Designing a minibinder for a putative XRE family transcriptional regulator

The target is a putative XRE family transcriptional regulator from Termititenax aidoneus, possibly a single domain of it.

Target sequence: MSRSERVKEEFGLKYDAKDIGAYIHKLRIAQKMSQYQLARCSGIGESVLMHTEKGSREPRLNTLLKIIDGLDMLPAEFWAEFN

Starting binder: SAPAEFFDAMADKFKEKGMEEEARLAKAMKIMLIYVLKIAEDEDDIKLAAKVYVKFADAQIAKLKKAGGDTEELEKGRDSFKDDLLEEFRKLMQ

In silico complex, binder last:
Amino acid sequence: MSRSERVKEEFGLKYDAKDIGAYIHKLRIAQKMSQYQLARCSGIGESVLMHTEKGSREPRLNTLLKIIDGLDMLPAEFWAEFN
Amino acid sequence: SAPAEFFDAMADKFKEKGMEEEARLAKAMKIMLIYVLKIAEDEDDIKLAAKVYVKFADAQIAKLKKAGGDTEELEKGRDSFKDDLLEEFRKLMQ
């Protein structure tokens, strides 16, 4: 059993990469930022951000924290509106 | 799990003081915990996450103390948080 499956079973996780990516997109648009601008503010590649927003893969933890910082948010603020 | 219970305890203590925004932020960090345990690739990711959590806990404990709240339980949980999170991650990797 994969760790992702174990986390879903043990903690009742009901969201995936697409949910996280859609939320990042929503926040970026609300701040009127292009993908280029957010990628630069986050210190990541524009292609990395594009794939993250599409939900085609889970971001690495460090990548996610960089995106949150690029949105000028604290981690608690980011997760407070998610769900 | 001990990490999840820490944020539940924090939320409860802020609710007792009528500090609803701080209680909401504690619950948000519990949501982050679940995601971290899903995506962390190694213990270095967990140590990175623990730094974020301890920084948040330090700030929130300071706010609760200024509000006259009892912080002893949370201080103990903060001090052990990294080890508790590593233990939870190791269980998931077995």

All structures and binding outcomes here are computed predictions, not measurements.

Problem: What would you expect from I39->T, in helix 2 of the starting binder?

Solution: Expect stronger binding, probably. I39 touches the target's E58 and L61, while the smaller, polar threonine reaches only E58. Elsewhere, the binder's R24 trades its links to target A80 and E81 for a hydrogen bond to N83. These contacts do not clearly explain the gain. This variant becomes the working design.

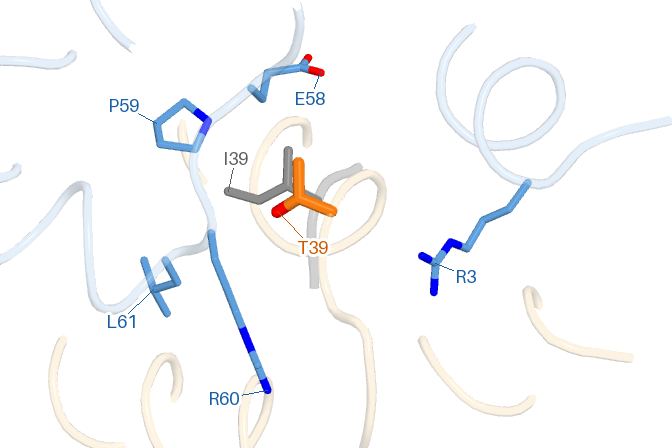
I39->T, with the old side chain in gray, the new one in orange, and target residues including E58 and L61 in blue. Each close-up shows one of several predicted models, with close polar atoms joined by dashes; the discussion ignores those that don't recur across predictions.

Problem: What is your call on I34->P in helix 2 with V54->L in helix 3: keep, cut, or indifferent?

Solution: Keep; predicted binding improves. I34 meets the target's F11, K14 and Y15, whereas proline lies against F11 and L13. The binder's I31 gains a backbone hydrogen bond to target Y15. Position 54 makes no lasting target contact either way. Both substitutions carry forward, their separate effects unresolved here.

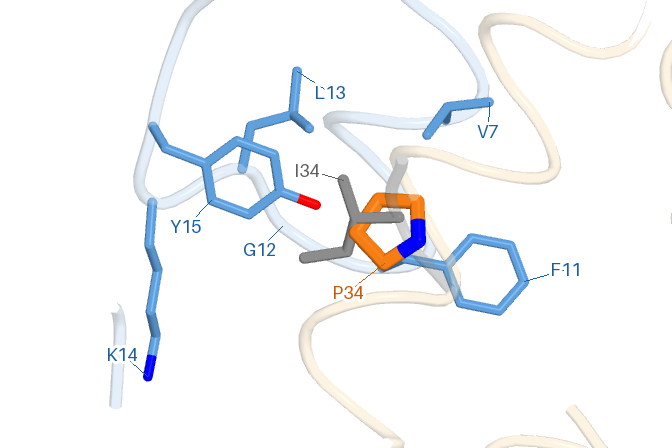
I34->P beside target residues F11, L13, K14 and Y15.

Problem: Would A4->L and E5->K in helix 1, plus K47->E in helix 3, make the binder better?

Solution: Probably not; predicted binding looks unchanged. Leucine reaches the target's F11, which alanine does not, while both charge reversals lie away from the interface. None is kept.

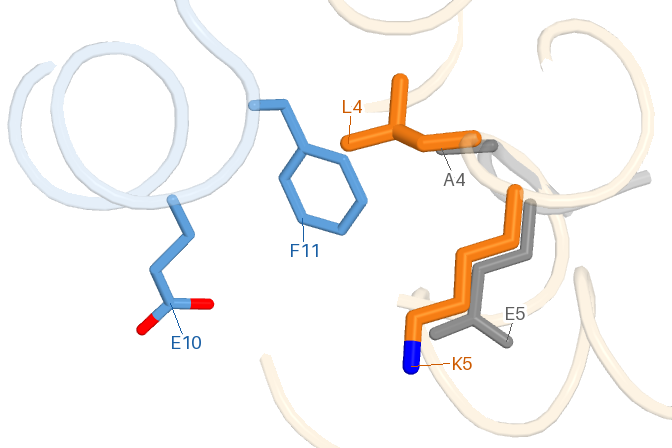
A4->L and E5->K, shown with target E10 and F11.

Problem: What would you expect from the reversion P34->I alone?

Solution: Expect weaker binding, likely. Isoleucine exchanges the target's L13 for K14 and Y15, and the binder's I31 loses its backbone hydrogen bond to Y15. Proline often bends a helix, so it may shape helix 2 to suit this target loop. P34 stays.

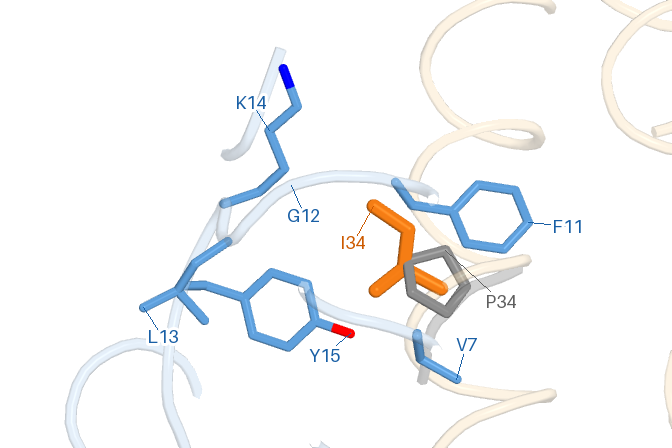
P34->I beside target residues F11, L13, K14 and Y15.

Problem: Is the reversion T39->I a keep, a cut, or indifferent?

Solution: Indifferent; predicted binding is flat. Isoleucine regains the target's L61 and still touches E58. Threonine's earlier advantage does not recur, suggesting that it depends on the rest of the binder. The working design retains T39.

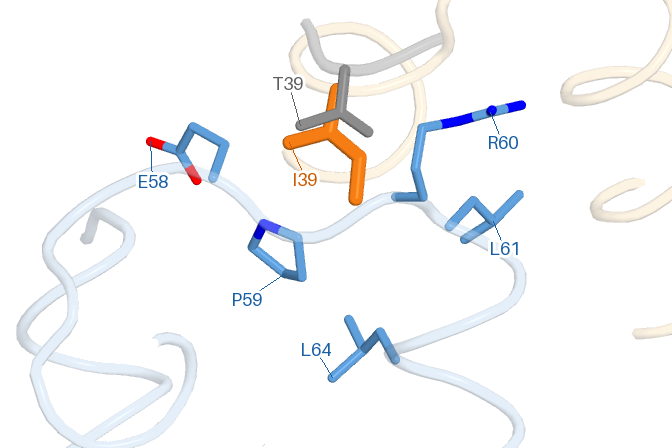
T39->I near target E58 and L61.

Problem: Would A4->L by itself make the binder better?

Solution: Probably not; modelled binding stays about level. Leucine again adds a nonpolar contact with the target's F11, but binder contacts with target A76 and K14 slip away, perhaps offsetting it. It is not adopted.

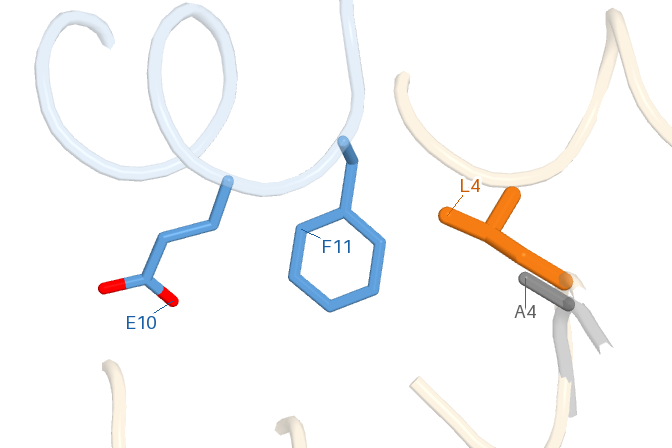
A4->L with target E10 and F11.

Problem: What would you expect from combining A4->L, T39->I and, in helix 3, A59->E?

Solution: Expect stronger binding, probably. L4 reaches the target's F11, I39 adds L61, and the binder's Y35 picks up target L13 and D16. Position 59 has no stable target contact before or after. The first two substitutions are neutral singly, but A59->E is untested alone, so the gain could come from it or from the combination. All three enter the working design.

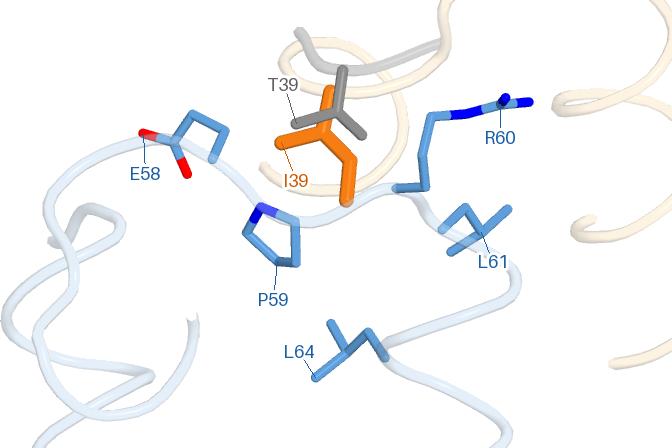
T39->I, one of this variant's substitutions, near target E58 and L61.

Problem: How would you call E88->L, in helix 4: keep, cut, or indifferent?

Solution: Indifferent; computed binding hardly moves. Both side chains rest against the target's F11. Leucine might seem the better partner for an aromatic ring, but glutamate's aliphatic stem may already suffice. E88 remains.

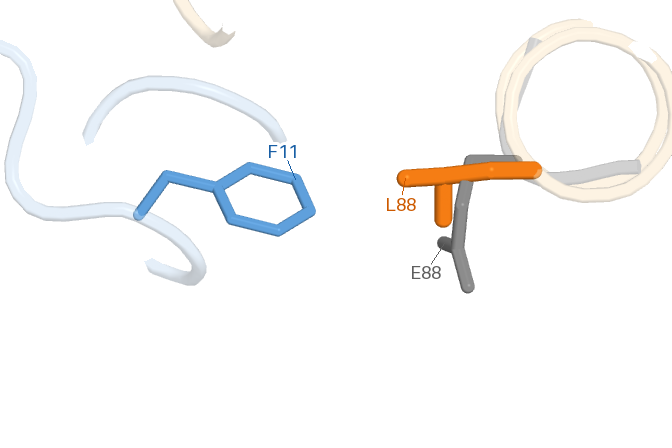
E88->L beside target F11.

Problem: Would L4->M in helix 1 with A49->W in helix 3 make the binder better?

Solution: Probably not; predicted binding looks worse. Methionine preserves the contact with target F11. A49 only grazes the target's L61, whereas tryptophan presses against L61, L65 and W79. Meanwhile, helix 2 loses contacts with target A76, P75 and E58. The large ring may wedge the partners apart, though its effect is not isolated. Both are dropped.

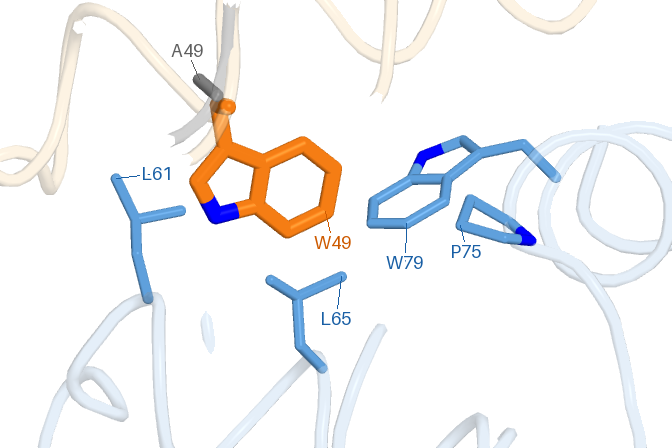
A49->W among target residues L61, L65, P75 and W79.

Problem: What would you expect from I31->F, in helix 2?

Solution: Expect roughly unchanged binding. Phenylalanine keeps the backbone hydrogen bond to target Y15 and the contacts with Y15 and W79, and extends to F82 and N83. There seems to be room for a ring, but no reward. I31 stays.

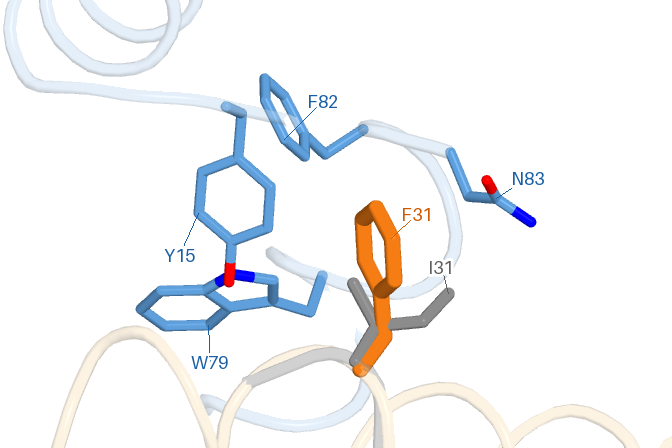
I31->F with target residues Y15, W79, F82 and N83.

Problem: Does L25->M, in helix 2, rate a keep, a cut, or indifference?

Solution: Indifference; predicted binding is flat. Leucine touches the target's A76, and the more flexible methionine reaches A80 too, while contacts with target D16 and E58 lapse elsewhere. Either nonpolar side chain appears adequate, and L25 is retained.

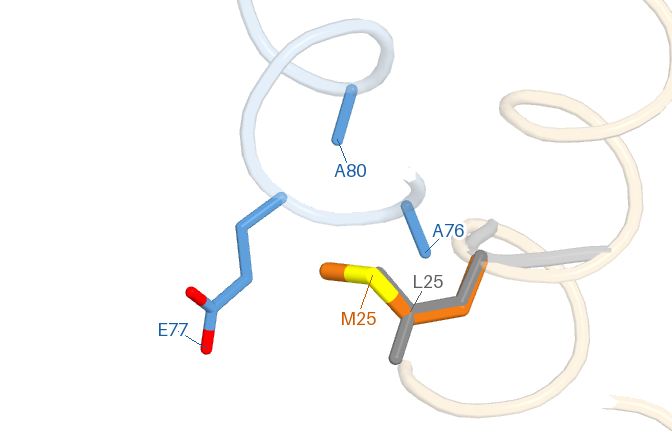
L25->M near target A76 and A80.

Problem: Would K15->E in helix 1, A28->G in helix 2 and Y53->H in helix 3 make the binder better?

Solution: Probably not; modelled binding looks much the same. A28 nestles against the target's A76, W79 and A80, which glycine only brushes. The binder's R24 and L25 gain contacts with target A80 and E77 respectively, possibly compensating. Positions 15 and 53 stay clear of the target. None carries forward.

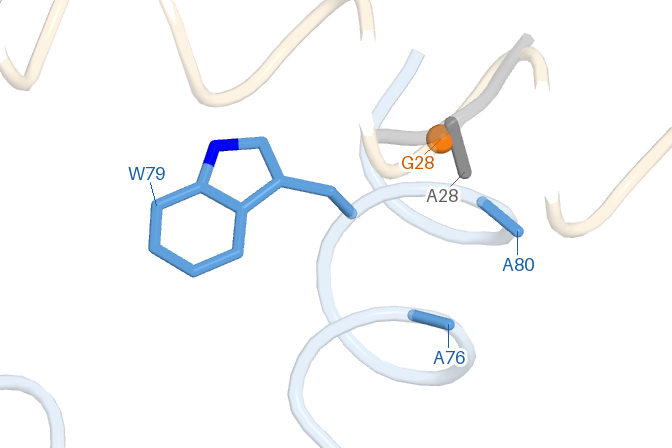
A28->G facing target A76, W79 and A80.

Problem: What would you expect from I39->V?

Solution: Expect weaker binding, likely. The shorter valine keeps the target's E58 but lets go of L61, and the binder's Y35 shifts from target L13 and D16 toward P59, R60 and L61. Threonine also misses L61 without a penalty in earlier designs, so that loss alone is a poor explanation. The shift of Y35 may contribute. I39 stays.

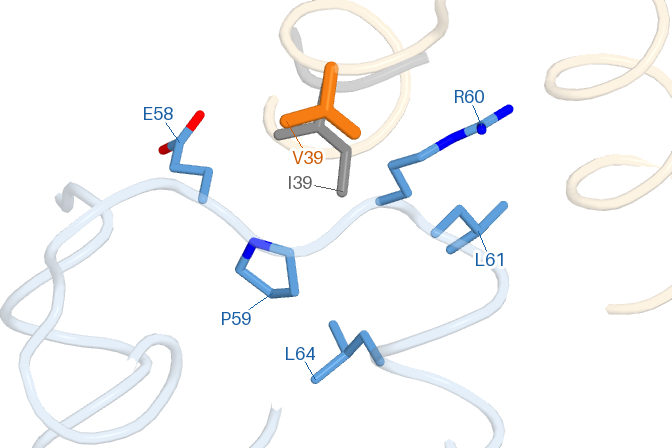
I39->V near target E58, P59, R60 and L61.

Problem: What is your call on P34->I with F56->H, in helix 3: keep, cut, or indifferent?

Solution: Cut; predicted binding worsens sharply. Position 34 still touches the target's F11 and L13, and position 56 still touches A76, but the binder's A28 and M29 lose target A76 and P75 respectively. P34->I is already unfavorable alone in an earlier design, and polar histidine may add to the cost by suiting this nonpolar patch poorly.

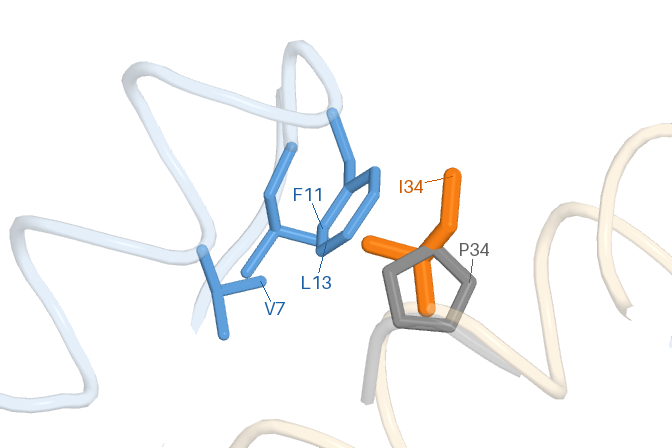
P34->I with target V7, F11 and L13.

Problem: Would F56->V alone make the binder better?

Solution: Probably not; predicted binding looks far worse. Valine touches the target's W79 as well as A76, yet the binder's A28 loses target A76 and A80, and M29 loses P75. As with histidine, neighboring contacts are disturbed, suggesting that the large nonpolar ring helps seat helix 2 on the target. F56 stays.

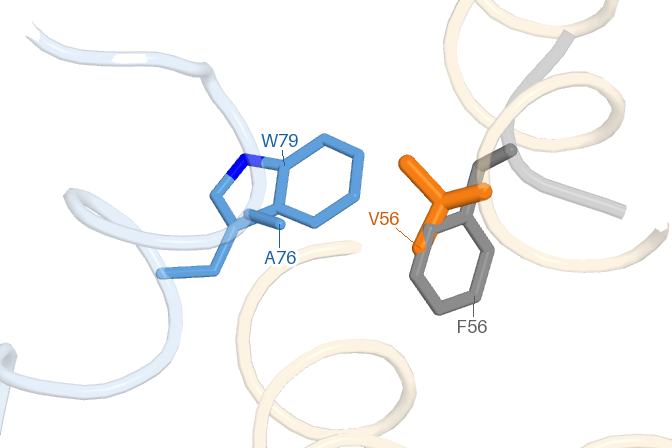
F56->V beside target A76 and W79.

Problem: What would you expect from P34->V with M93->D, in helix 4?

Solution: Expect weaker binding, likely. Valine keeps the target's F11 and L13, and aspartate turns methionine's contact with target R3 into a salt bridge. However, the binder's Y35 loses target L13 and D16, and its E88 approaches the like-charged target E10. Losing proline fits the earlier declines, but the two substitutions cannot be separated. Neither is kept.

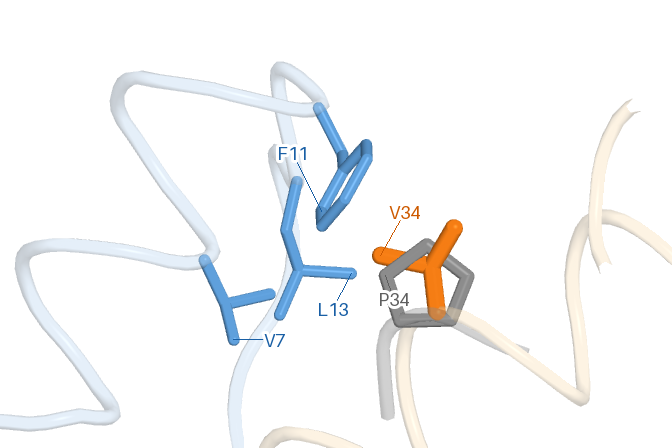
P34->V with target V7, F11 and L13.

The best design overall carries A4->L, I34->P, V54->L and A59->E, with I39 restored. It is predicted to bind far better than the starting binder, with a confidently modelled interface.

Final binder: SAPLEFFDAMADKFKEKGMEEEARLAKAMKIMLPYVLKIAEDEDDIKLAAKVYLKFADEQIAKLKKAGGDTEELEKGRDSFKDDLLEEFRKLMQ

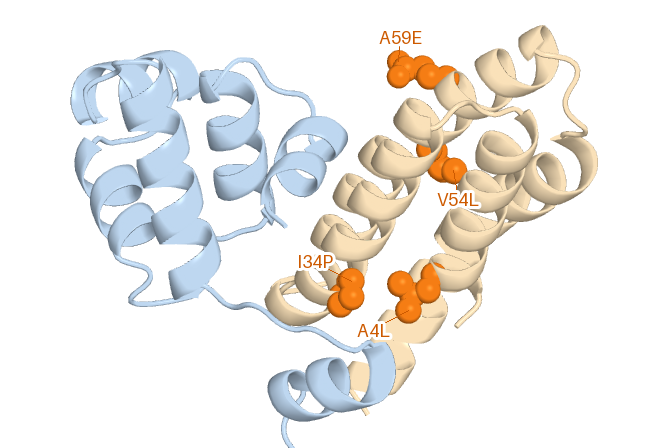
The whole final complex, with the target in pale blue, the binder in pale orange and side chains that differ from the start as orange spheres.

For this target, the predictions favor a largely nonpolar face on binder helices 2 and 3. The clearest preferences are proline at 34, against the target's F11 and L13, and phenylalanine at 56, against its A76. Position 39 does better with isoleucine than valine, while threonine's merit depends on context. Binder positions 25, 28, 29, 31, 32, 48 and 52 cover the target's nonpolar surface around L65, P75, A76 and W79, with some latitude at 25, 28 and 31. The binder's L4, L37 and L92 help enclose target F11.

The modelled interface also has polar anchors, none tested by substitution. The binder's Y35 hydrogen-bonds to target E58, its K38 and R24 pair with target E58 and E81 respectively, and its E41 and D45 pair with target R60.

The predictions argue against replacing P34 with a branched residue, swapping F56 for something smaller or more polar and, less certainly, adding bulk at 49. An extra contact or salt bridge does not by itself promise better predicted binding, especially when neighboring contacts are lost.